Mutating a minibinder against a Lon protease domain

The target is the proteolytic domain of the mitochondrial Lon protease homolog from Phaeodactylum tricornutum.

Target sequence: PLPHGIVMGLAYTSMGGSALYIETQSIRRGLDSEGKTRGGGTLKVTGQLGDVMKESTQIASTVARARLSDIKPESNFFDINDIHMHVPEGATPKDGPSAGVTMVTSMLSLALDRPIRNDLAMTGEVSLTGKVLAVGGIKEKIMGARRAGIKCVILPAANKRDYDEIPDYLKEDLEVHYADTFDKVYEVAFSS

Starting binder sequence: HDDEEEIPMNFRALMRLASAIIERYRARGEQYERDGADPALVAEARDDEREVRELKRKFRRYFARMRALTGDDDDDDGAADR

This is the structural model for those sequences.
């Protein structure tokens, strides 16, 4: 199984599509003078970060917090841990937000201490309320997924037409799940 | 180096992001109305705005609970909301 916090995203660059891991790790924060774990957990992000990706990361961290509060309301994971997220180079500015669902999933994998399916990749922009929005480069992303040996992909529901327009030979043996909200991404990713 | 960034996750940062997104949805709905766009688009923008306002309320409750459980070092921006 994949290590916790490791999630494969689909990216599109001028060099074509690729499947790239987003990786997160956490470190428990230290204690204050009273022996309590300090709050104020932070998120440190490395990799290729334009302004669009920075906002997308902030949105993703917010969605992850909101989802955790629904799934495990007693958890203070994001308050008592510092998180390091690495977002690999490969996304263009136009494709930067498309890692949103991947980032949310990565952070939840850490917070829930659960890996995701290891034959899965995903792409999708996530709104602050958890909607999954259409992205570009679907054909190239599918080709990248195939090159990486991925058998299952999550795509935004709004991109169904883009996927349907891909030649059939590129879609063989590929399981596709369409998501209009992050709830669907969660169901697929954590269906161990 | 410029390929490294700390993304704020504290209460103040989350509230600021939510407020910016609320304004973005509000402005989008107004633009749709001015342009005579499909009423469904206007309704969607207004629903999105309402949902983000509810998210803000959810976070206020969440962070109040978390302060009881932690050392409380991360909520430096509470003074701005007083």

All structures and binding changes described here are computational predictions, not experimental observations.

1. Problem: What happens when the starting binder takes E6N in its strand and F59R in its second helix? Solution: The pair is predicted to be strongly deleterious, and the model cannot place the candidate reliably. In the parent, E6 hydrogen-bonds to target T42, while F59 rests against target T62, R65 and A66. Arginine would put a positive charge beside target R65, a plausible cost, though E6N may contribute too.

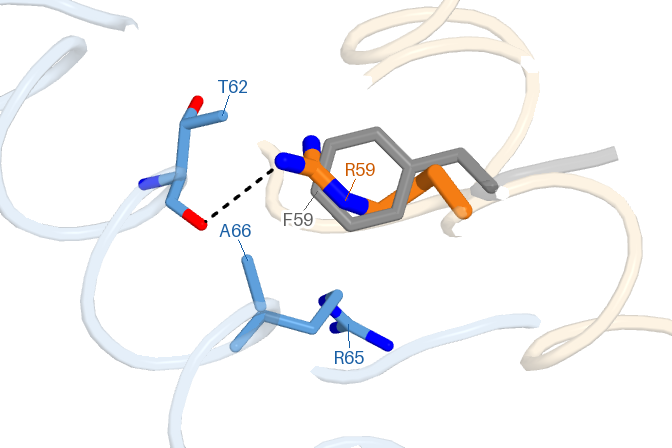
F59R near target T62, R65 and A66, with the old side chain in gray, the new one in orange and target residues in blue. In every panel, a dashed line is a polar contact in that particular model; a bond that most other predictions lack is treated as absent in the text.

2. Problem: How does the binder fare with A13L in the first helix and L69H in the second? Solution: This candidate is predicted to be highly deleterious, with no dependable binding arrangement. Binder A13 only grazes target Q58, and binder L69 only grazes target N76. Leucine might crowd a space suited to alanine, but such light contacts do not explain the result.

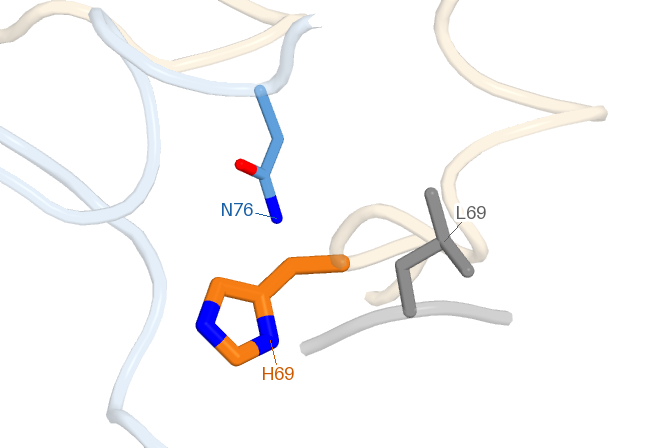
L69H near target N76, with the candidate laid onto the parent's pose.

3. Problem: What follows from D3E and P8L, both in the binder's strand? Solution: A strongly deleterious effect is predicted, and the binder's placement becomes uncertain. The parent's D3 forms a backbone hydrogen bond with target G47, and its P8 brushes target Q58. Glutamate could make the same backbone bond, so the contacts offer no clear cause. Losing proline's rigidity is one possibility.

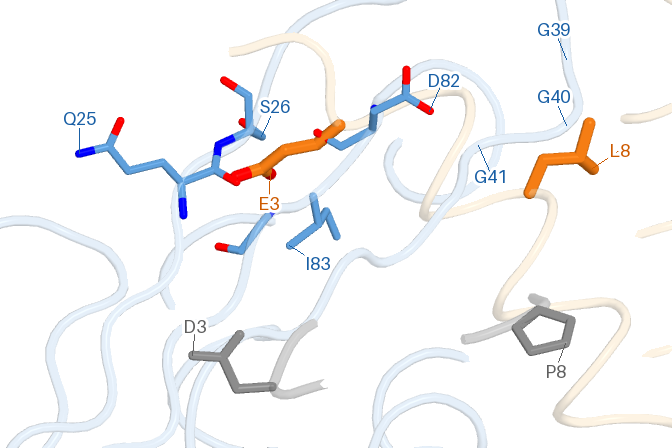
D3E and P8L, with the candidate laid onto the parent's pose and target Q25, S26, G39, G40, G41, D82, I83 and H84 drawn.

4. Problem: What do D74F and G78D do in the binder's C-terminal tail? Solution: Together they are predicted to be beneficial. Neither original residue holds a steady contact, and binder D78 makes none either, but F74 now lies against target T37 and D79. An uncharged ring plausibly suits the neighborhood of that aspartate better than another negative charge, although neither mutation is tested alone. Binder M9 also gains a backbone hydrogen bond with target G41, while the second helix loses some packing. This candidate becomes the parent.

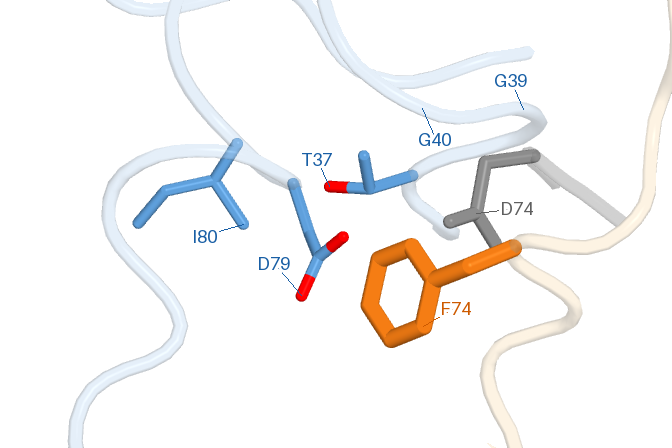
D74F near target T37, G39, G40, D79 and I80, with the old binder laid onto the new pose.

5. Problem: How does the parent respond to L17N in the first helix and G71E in the tail? Solution: The prediction is strongly deleterious, and no reliable complex emerges. Binder L17 normally sits against Q58 and I59 on a target helix, whereas G71 only skims target K36. A small polar asparagine is probably a poor partner for the target's isoleucine, though losing a flexible glycine could also matter.

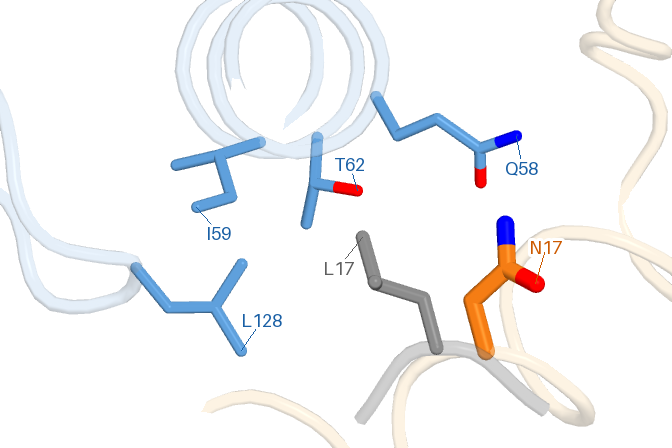
L17N near target Q58, I59, T62 and L128.

6. Problem: What comes of exchanging two rings in the second helix, with F59W and Y62H? Solution: The exchange is predicted to be very deleterious. Binder W59 keeps target R65 and A66 but loses T62. Binder H62 retains the tyrosine's hydrogen bond to target D79 but not the one to the backbone of target S75, and binder F74 leaves target T37. Ring size and shape may matter here, beyond simply being aromatic.

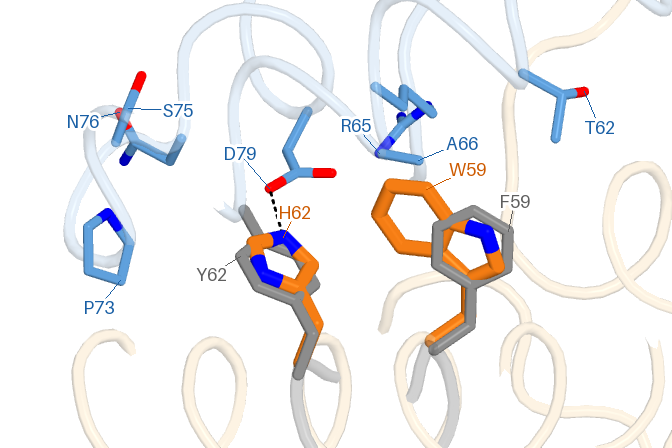
Y62H and F59W near target T62, R65, A66, P73, S75, N76 and D79.

7. Problem: What is the effect of K58S with F59M, neighbors in the second helix? Solution: They are predicted to be deleterious. Binder K58 forms a salt bridge with target D70 and a hydrogen bond to the backbone of target A66, and the short, uncharged serine keeps neither. Binder M59 still meets target R65 and A66 but misses T62. Both losses could weaken the hold on this target helix, despite a new salt bridge from binder E51 to target K131.

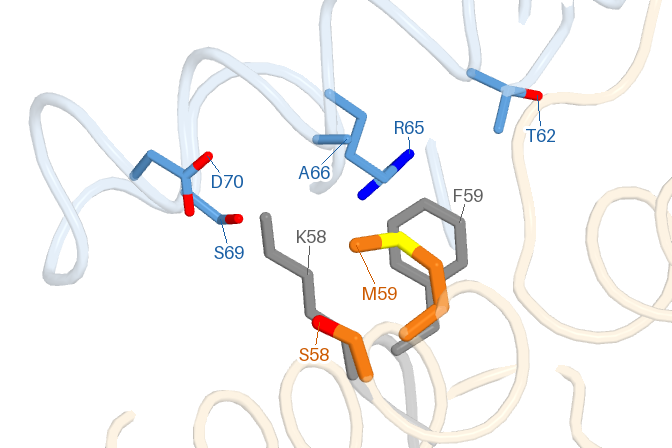
F59M and K58S near target T62, R65, A66, S69 and D70.

8. Problem: How do E5I in the strand and A20R in the first helix affect the design? Solution: The combination is predicted to be beneficial. Binder I5 gives up glutamate's salt bridge with target K54, but keeps its backbone bond to target V45 and its packing with L49 and K54, and adds packing with V45. Isoleucine favors strands and suits these nonpolar surfaces. Where A20 has no steady contact, binder R20 reaches target E55 with a salt bridge and Q58 with a hydrogen bond. Either mutation could account for the gain, and both pass into the new parent.

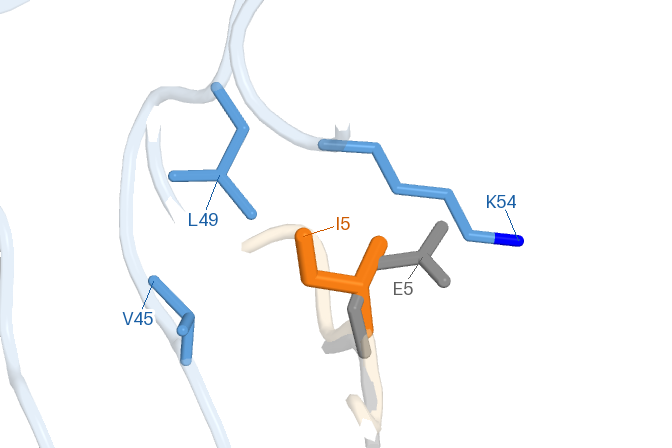
E5I near target V45, L49 and K54.

9. Problem: What results from E4D in the strand and D72N in the tail? Solution: This pair is predicted to be neutral. Binder D4 preserves the salt bridge with target K44 and the contact with T46, so a shorter acid seems adequate. Binder N72 turns a glancing contact into a hydrogen bond with the backbone of target T37, while binder D3 loses its backbone bond to target G47. These changes may offset each other, and the parent stays.

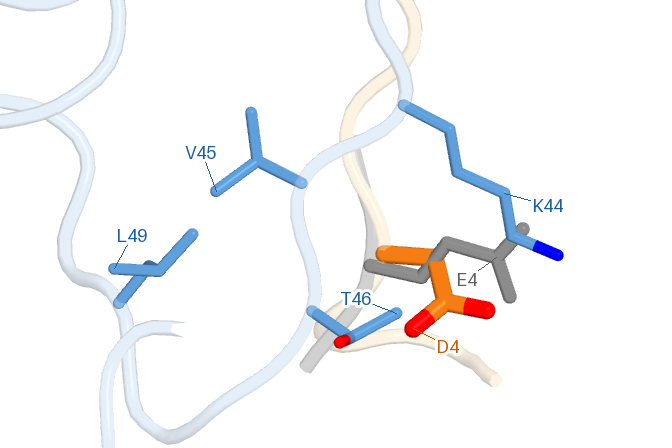
E4D near target K44, V45, T46 and L49.

10. Problem: How does the binder take N10S, in the loop after its strand, with Y62F in the second helix? Solution: A deleterious effect is predicted. Binder position 10 only brushes target G40 and G41 after the change, much as before. Binder F62 lacks the hydroxyl that bonds tyrosine to target D79, and rests against target S69 instead. That missing bond is a likely cost, although N10S and a lost salt bridge between binder E44 and target K131 may share the blame.

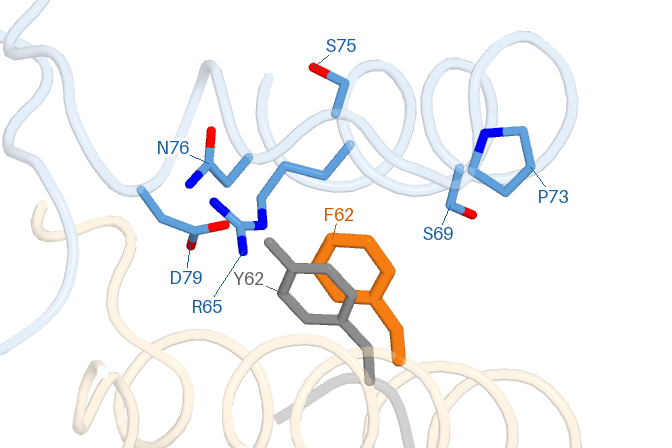
Y62F near target R65, S69, P73, S75, N76 and D79.

11. Problem: What happens with M66R in the second helix and D72I in the tail? Solution: The predicted effect is neutral. Both original residues make only faint contact, whereas binder R66 forms a salt bridge with target D79 and I72 nestles against target T37 and D79. Meanwhile, binder M9 loses target F78 and binder L14 loses target T62. Losses elsewhere may cancel the attractive new contacts, and neither mutation is kept.

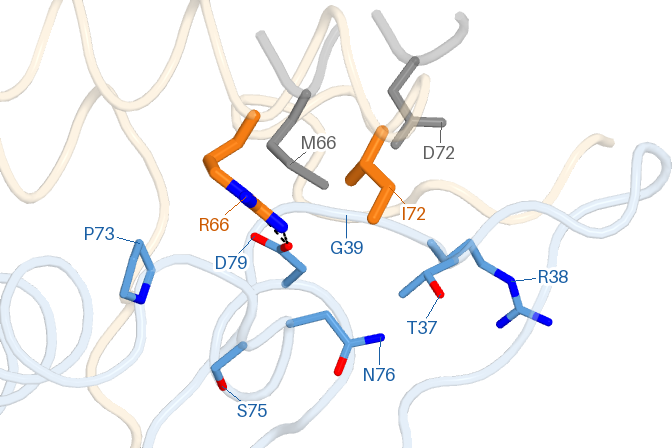
D72I and M66R near target T37, R38, G39, P73, S75, N76 and D79.

12. Problem: What do I7V in the strand and I21F in the first helix change? Solution: In the prediction they are neutral, leaving the parent in place. Binder V7 keeps the backbone bond to target L43 and the packing with T57 and Q58. The larger F21 adds target E55 and I59 to its existing contact with L128, but binder L17 loses I59. The ring may simply take over surface that its neighbor already covers.

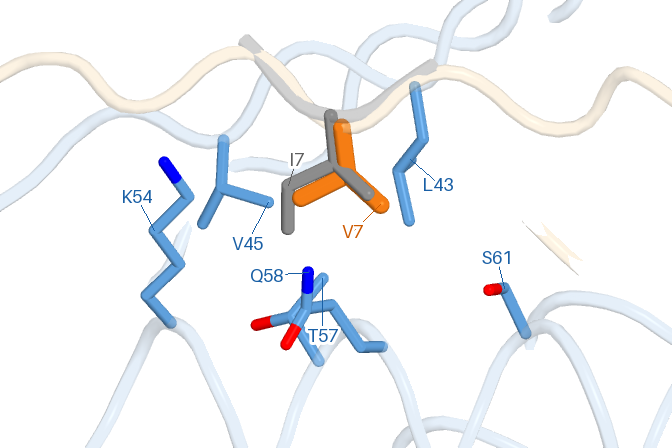
I7V near target L43, V45, K54, T57, Q58 and S61.

13. Problem: What comes of shortening a side chain in each helix, with L14V and E44D? Solution: The candidate is predicted to be neutral and is not adopted. Binder V14 only just reaches target T62 and R65, where leucine sits snugly, and binder D44 drops the salt bridge with target K131. However, binder E51 picks up that lysine and binder F63 settles against target R65, so other residues may compensate.

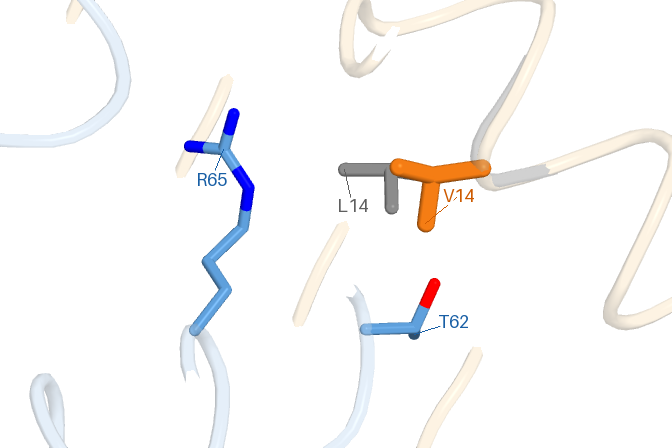
L14V near target T62 and R65.

14. Problem: How does E4D fare alongside F63W in the second helix? Solution: These mutations are predicted to be neutral, so the parent stands. Binder D4 holds its salt bridge with target K44 but slips off T46, and binder D3 again loses its backbone bond to target G47. Binder W63 leans on target R65, which phenylalanine only grazes. The extra contact brings no net gain.

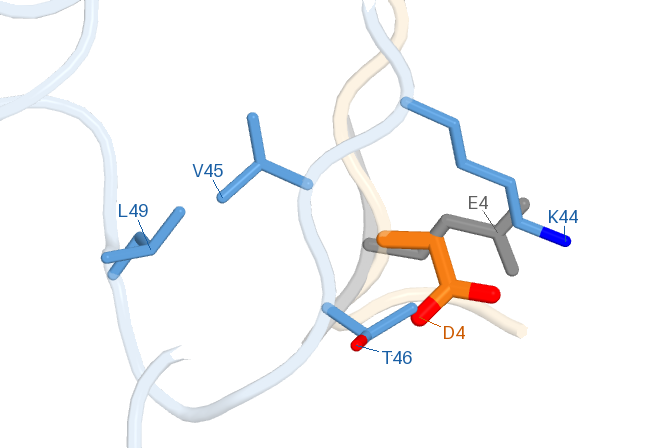
E4D, from the candidate with F63W, near target K44, V45, T46 and L49.

15. Problem: What is the effect of H1F at the N-terminus and Y25F in the first helix? Solution: The pair is predicted to be deleterious. Binder F1 loses the hydrogen bond that the H1 backbone makes to target Q48, and F25 loses tyrosine's light contacts with target S127 and T129. Salt bridges from binder R20 to target E55 and from binder E44 to target K131 also disappear. The cost may lie partly in these indirect changes.

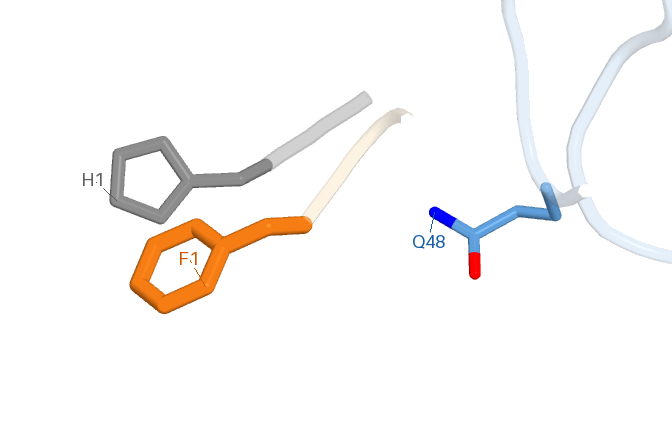
H1F near target Q48.

16. Problem: What follows when E4Q in the strand accompanies F59W in the second helix? Solution: The outcome is predicted to be strongly deleterious. Uncharged binder Q4 keeps target T46 but loses K44 and its salt bridge. Binder W59 retains all of phenylalanine's partners this time, yet binder K58 loses its bond to the backbone of target A66, and binder V52 leaves target L128. Both candidates with F59W fare poorly, suggesting that its bulk disturbs the helix's fit, though the lost charge may also count.

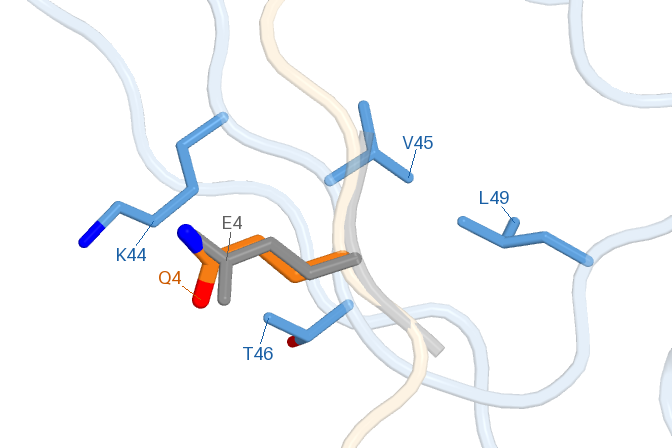
E4Q near target K44, V45, T46 and L49.

The best design is candidate 8, which carries E5I, A20R, D74F and G78D. It has a confidently modelled interface and is predicted to be a large improvement on the start.

Final binder sequence: HDDEIEIPMNFRALMRLASRIIERYRARGEQYERDGADPALVAEARDDEREVRELKRKFRRYFARMRALTGDDFDDDDAADR

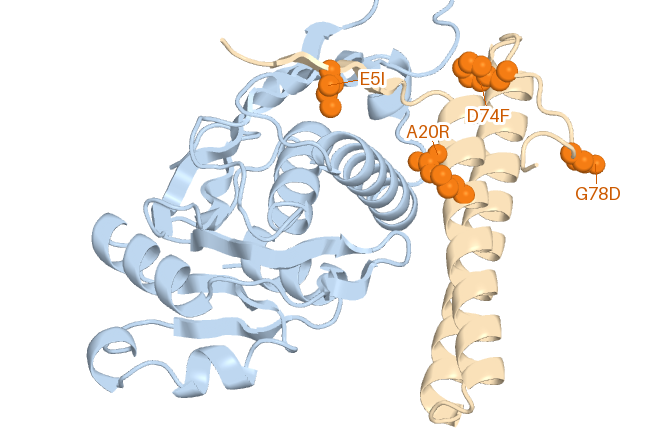
The final complex, with the target in pale blue, the binder in pale orange and side chains that differ from the start as orange spheres.

Because the mutations come in pairs, preferences at single positions remain inferences. The predictions favor a binder strand and adjoining loop that pair with the target backbone at G41, L43, V45 and G47. Along this stretch they favor an acid at binder position 4 facing target K44, isoleucine at 5, isoleucine or valine at 7, and a retained M9 against target L43, F78 and I83.

In the binder's first helix, they favor nonpolar side chains at 17 and 21 for target I59 and L128, and arginines at 20 and 24 for target E55. In the second, they favor K58 for target D70, F59 for target T62, R65 and A66, Y62 for target D79, and acids within reach of target K131. The tail does better with F74 and D78, with the ring lying against target G39 in the final model.

The predictions argue most consistently against replacing binder F59, since every candidate that does so fares worse. They also discourage changing Y62, making position 17 polar, or removing the charge at 4 or 58, and they caution against the pairs A13L with L69H, D3E with P8L, and H1F with Y25F. Added contacts around the edges are not reliably favored, and often come with losses elsewhere.